# Nanobody replacements against a YlxR domain protein

The target is a YlxR domain-containing protein from Pseudodesulfovibrio. Its binding site spans helices, strands and loops, and mixes nonpolar side chains with polar groups.

Target sequence: MGGKGHQPERMCVVCRERFPKGELMRYVLPEETDGPDASPVPDPAMNRPGRGYYVCGQARCGERFPKMIVGLMKKRAR

Starting nanobody: QVQLVESGGALVQPGGSLRLSCAASGFTSDYYRMSWYRQAPGKEREWVAAIFSVGGITSYEDSVKGRFTISRDDARNTVYLQMNSLKPEDTAVYYCARLEAIGLIVSKYWGQGTQVTVSS

Predicted complex (target, then binder):
Amino acid sequence: MGGKGHQPERMCVVCRERFPKGELMRYVLPEETDGPDASPVPDPAMNRPGRGYYVCGQARCGERFPKMIVGLMKKRAR
Amino acid sequence: QVQLVESGGALVQPGGSLRLSCAASGFTSDYYRMSWYRQAPGKEREWVAAIFSVGGITSYEDSVKGRFTISRDDARNTVYLQMNSLKPEDTAVYYCARLEAIGLIVSKYWGQGTQVTVSS
């Protein structure tokens, strides 16, 4: 990952590779009160409360991410 | 039709200063992060600095902290990298990058790069 003191790493939810956080887009799942049609919310500043998932900027991950995150929404605790 | 254009790269002496610019055009998302990367000859491209949302959360790779400052001018859609106390090891092509989200679509864009050479 380059030199000393680089950013903390997180895992891309699609490819499962680790990247510095600055190379990932964080998404936060909608809260229950946001209604049944609410969508995950991008969080580029990484400061939105809630469960976050990270996706990298690779084209293949961008293509697969929408279906994967919708699936995670359907599977979250119930 | 989206574009990132870097400028400001030059030959400078050690200890000198330089300001790089990255002009962004055609982008419409409010959900983005701007970054600078650099690539020295024979090395992999490495992250240097990033600036997040309005209000200016910034982060830096350790070797440039205290010497480099990233900033934004939202009216001009431009990001800057002020580089002070330059060292020969800062010699590289510097690239601007944008990571953005539109809905669930995440995209990364790169500029063409601008050459910085620090030579005695």

All structures and binding effects described here are computed, and none is measured. Numbering runs sequentially along each chain rather than following an antibody scheme. Each mutant is compared with the parent sequence, meaning the best nanobody up to that point.

## Y to I at position 31

What happens when isoleucine replaces this CDR1 tyrosine?

Prediction: The replacement is predicted to be neutral. Isoleucine rests against target P42 and P44 just as tyrosine does, so the aromatic ring appears dispensable. The parent sequence stays.

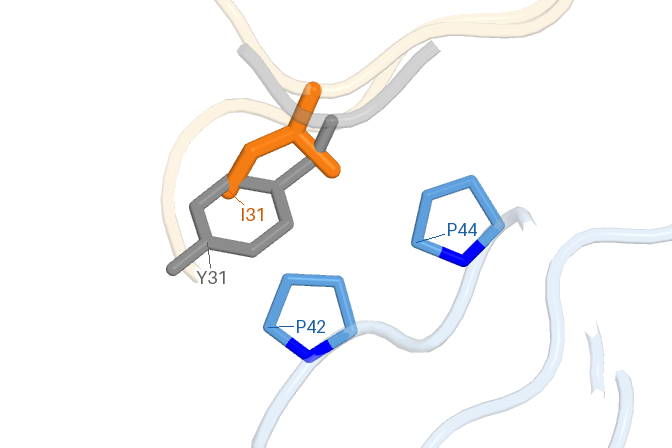
Y to I at position 31, with the old side chain gray, the new one orange, and target P42 and P44 blue. Throughout, dashed lines are the polar contacts of just the one model drawn; the description keeps to bonds found in a majority of the models.

## Y to V at position 31

How does the smaller valine fare in the same place?

Prediction: This mutant scores level with the parent sequence, which keeps Y31. Valine also reaches target P42 and P44, suggesting that a modest nonpolar surface is enough for these prolines.

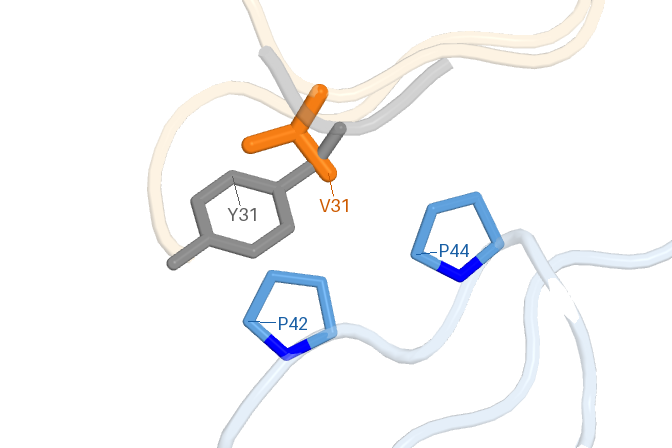
Y to V at position 31, beside target P42 and P44.

## Y to L at position 32

What does leucine do in place of the next CDR1 tyrosine?

Prediction: The mutant scores far below the parent sequence, and Y32 stays. Tyrosine only grazes target P44, yet with leucine the nanobody cannot be placed reliably on the target. So slight a contact does not explain the loss, though the ring may support the loop's shape.

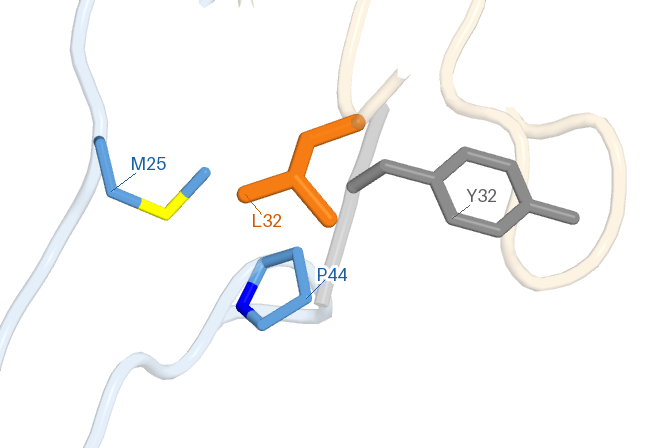
Y to L at position 32, with target M25 and P44.

## L to Y at position 104

What follows when this CDR3 leucine becomes tyrosine?

Prediction: Predicted affinity is lower, so L104 remains. Leucine sits among target Y27, P40, P66 and I69, a largely nonpolar patch. Tyrosine keeps these partners, adds target F65 and hydrogen bonds to target S39. Added contacts need not mean a better fit, and the ring may be too bulky here.

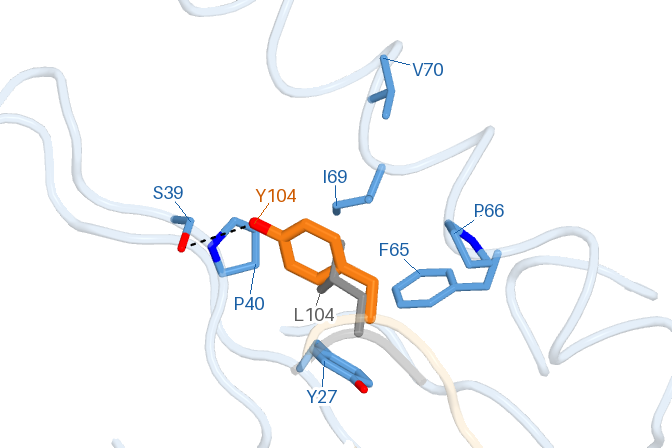
L to Y at position 104, among target Y27, S39, P40, F65, P66 and I69.

## S to L at position 53

Does it matter whether this CDR2 residue is serine or leucine?

Prediction: The predicted effect is neutral, and S53 is retained. Neither residue holds a lasting contact with the target. Elsewhere, binder Y37 gains a hydrogen bond to target E23 and binder W47 meets target P20, without evident benefit.

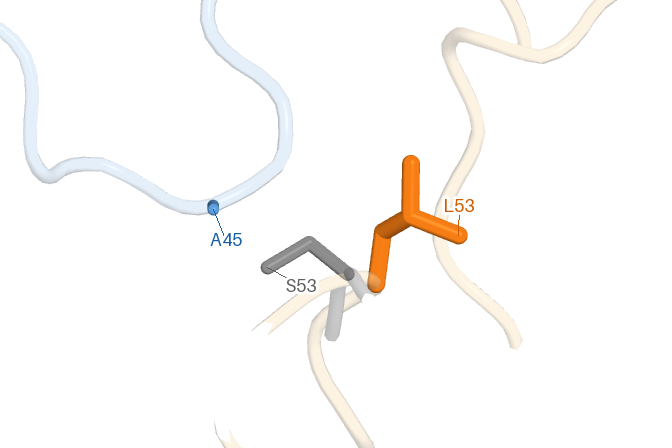
S to L at position 53, shown with target A45.

## F to D at position 52

What comes of exchanging a CDR2 phenylalanine for aspartate?

Prediction: The mutant is predicted to bind far better and becomes the parent sequence. Phenylalanine contacts target A45, whereas aspartate lies against both P44 and A45, and binder V54 now reaches target P44 too. The smaller side chain may let CDR2 settle closer to this target loop. No salt bridge appears, so the role of the charge is unclear.

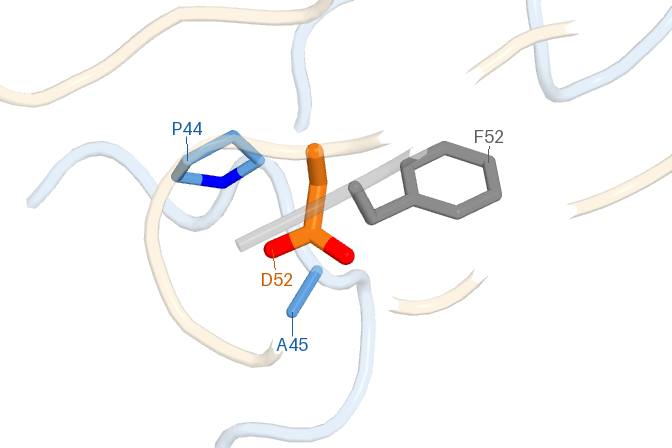
F to D at position 52, beside target P44 and A45.

## V to A at position 106

How does the design respond to alanine in place of this CDR3 valine?

Prediction: The replacement is predicted to be deleterious and is not kept. Valine covers target M25, Y27 and V55, all strand residues, while alanine reaches only M25. Lost hydrophobic packing is the likely cost.

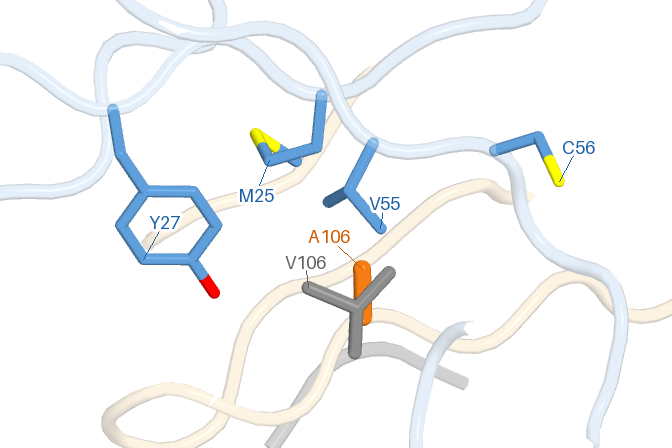
V to A at position 106, with target M25, Y27 and V55.

## L to F at position 104

What about phenylalanine here, an aromatic ring with no hydroxyl?

Prediction: This mutant scores below the parent sequence, and L104 again stays. Phenylalanine keeps leucine's partners and adds target F65, while binder R33 picks up target M46. Since both aromatic replacements lose, ring size or shape is a likelier cause than tyrosine's hydroxyl.

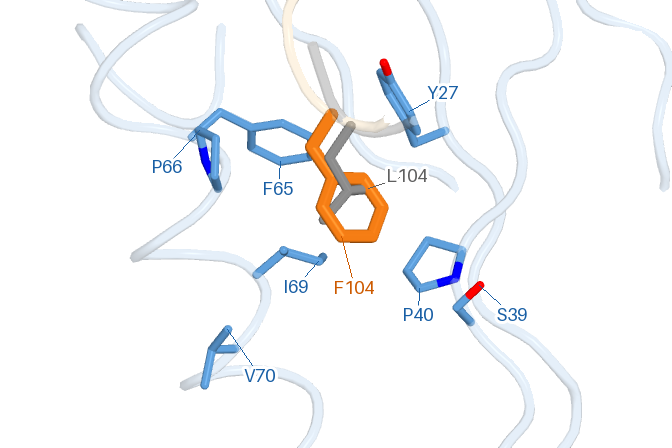
L to F at position 104, among target Y27, P40, F65, P66 and I69.

## I to T at position 105

What if the neighboring isoleucine becomes the more polar threonine?

Prediction: Predicted affinity is about the same, so I105 remains. Isoleucine only brushes target Y27 and P66, and threonine brushes Y27 alone. Unlike the residues on either side, this one seems to contribute little.

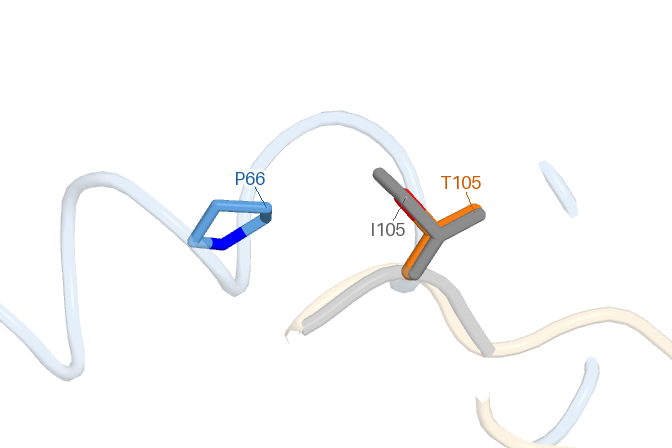
I to T at position 105, shown with target P66.

## Y to F at position 32

What is the effect of phenylalanine, which removes this tyrosine's hydroxyl?

Prediction: The mutant scores alongside the parent sequence, which keeps Y32. Both rings make only glancing contact with target M25 and P44. Taken with the leucine mutant, this suggests that the aromatic ring matters and the hydroxyl does not.

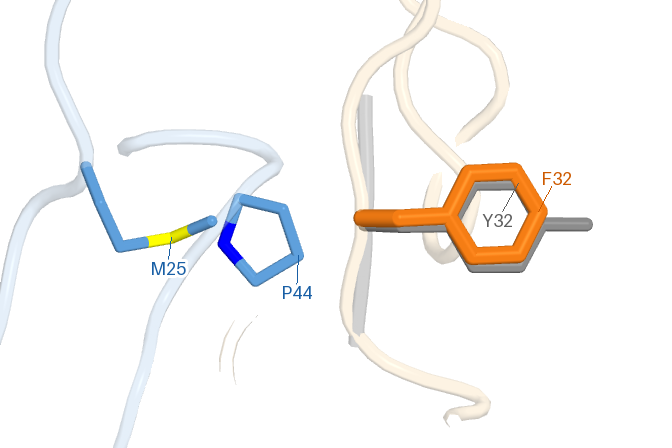
Y to F at position 32, with target M25 and P44.

## G to E at position 55

What happens when glutamate replaces this CDR2 glycine?

Prediction: The predicted effect is positive, and E55 joins D52 in the parent sequence. Glycine hardly reaches target A45, but glutamate lies against it and hydrogen bonds to target N47. A side chain that reaches this loop plausibly accounts for the gain, even though binder R33 loses its hydrogen bond to the backbone of target G22.

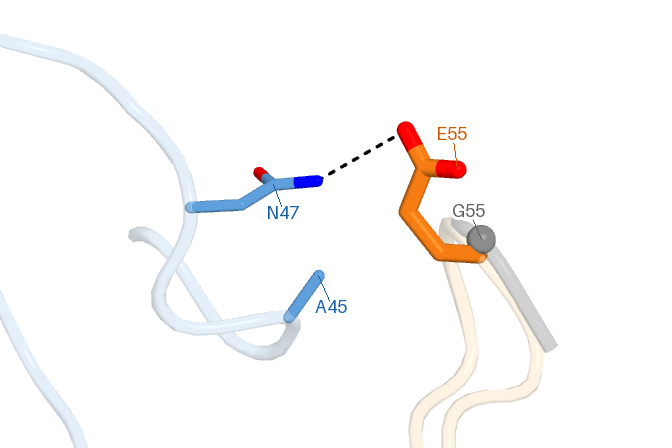
G to E at position 55, beside target A45 and N47.

## E to D at position 100

Does shortening this CDR3 glutamate to aspartate make a difference?

Prediction: The replacement is predicted to be neutral and is not carried forward. Glutamate skims target M25 and aspartate makes no consistent contact, so there is apparently little to lose.

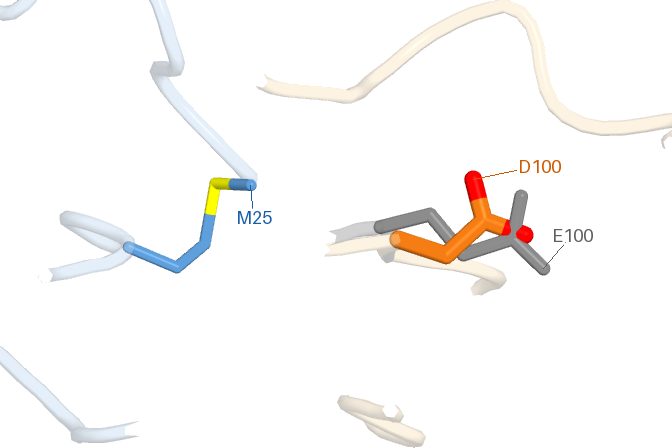
E to D at position 100, shown with target M25.

## R to K at position 33

How does lysine compare with arginine at this CDR1 position?

Prediction: Predicted affinity is higher, and K33 enters the parent sequence. Arginine rests on target G22 and hydrogen bonds to the backbone of target L24 and P44. Lysine bonds to the backbone of target K21 and L24 and lies against P44. Both are positively charged, so lysine's compact amino group may simply fit these backbone carbonyls better.

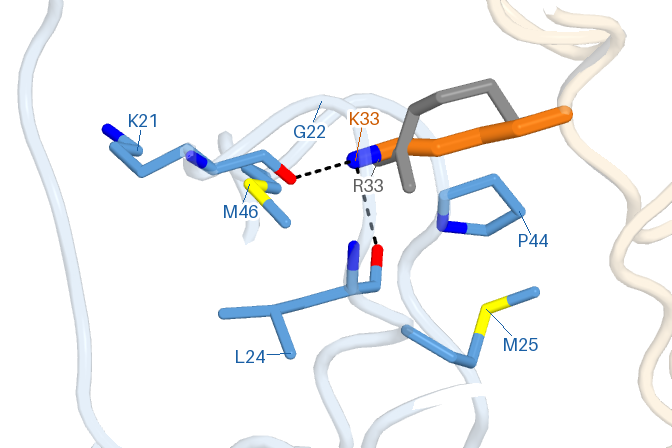
R to K at position 33, among target K21, G22, L24 and P44.

## E to N at position 55

What does uncharged asparagine do in place of this glutamate?

Prediction: The mutant is predicted to bind about equally well, and E55 stays. In the current parent sequence, glutamate contacts target A45 but no longer bonds to N47. Asparagine makes both contacts, while binder D62 loses a hydrogen bond to the backbone of target H6. Reaching A45 may matter more than the charge or the N47 bond.

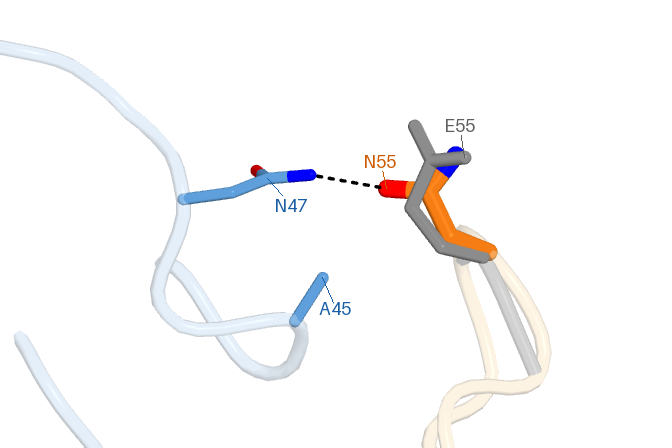
E to N at position 55, beside target A45 and N47.

## I to T at position 57

What follows when this CDR2 isoleucine becomes threonine?

Prediction: Predicted affinity hardly moves, so I57 is retained. Threonine gives up isoleucine's faint contact with target A45, which seems to be worth little.

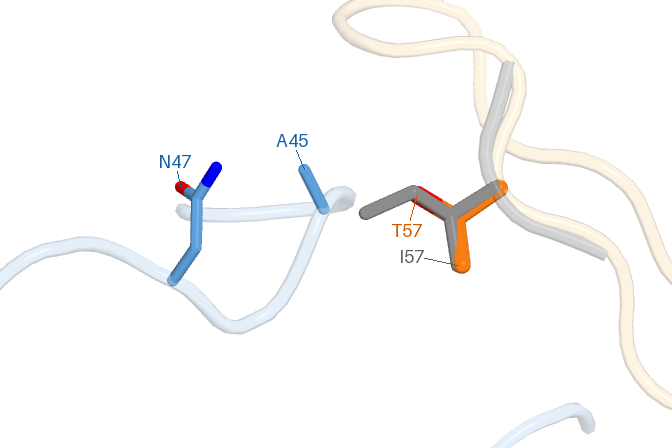
I to T at position 57, shown with target A45 and N47.

## E to F at position 100

How does a large nonpolar phenylalanine fare in place of this glutamate?

Prediction: The predicted effect is neutral, and E100 remains. Either residue only grazes target M25. Binder A101 loses its contacts with target M25 and Y27, and the contacts do not explain why this carries no clear cost.

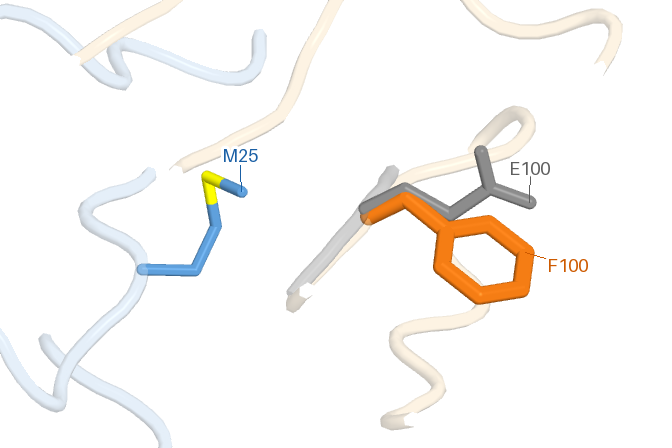
E to F at position 100, shown with target M25.

## The resulting nanobody

The best design carries F to D at position 52, G to E at position 55 and R to K at position 33. It is predicted to bind far better than the starting nanobody, and its interface is modelled with confidence.

Final sequence: QVQLVESGGALVQPGGSLRLSCAASGFTSDYYKMSWYRQAPGKEREWVAAIDSVEGITSYEDSVKGRFTISRDDARNTVYLQMNSLKPEDTAVYYCARLEAIGLIVSKYWGQGTQVTVSS

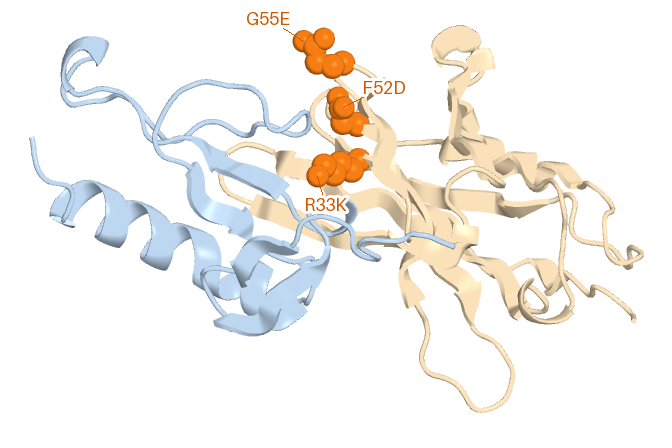
The whole final complex, with the target pale blue, the binder pale orange, and side chains that differ from the start as orange spheres.

## What this target wants from a binder

The predictions favor branched aliphatic side chains in CDR3, with binder L104 among target Y27, P40, P66 and I69, and binder V106 over target M25, Y27 and V55. Binder L99, A101 and the backbone of G103 extend this surface, and framework Y37, W47 and D62 also contact the target, although none of these is varied.

Along the target loop at P44 and A45, the predictions favor a small residue such as aspartate at binder position 52, and a polar side chain that reaches A45, glutamate or asparagine, at 55. In CDR1 they favor lysine at 33 for bonding to the target backbone, and an aromatic ring at 32. Binder positions 31, 53, 57, 100 and 105 tolerate the replacements tried.

The choices predicted to weaken binding are leucine at 32, phenylalanine at 52, an aromatic ring at 104 and alanine at 106, along with a return to arginine at 33 or glycine at 55.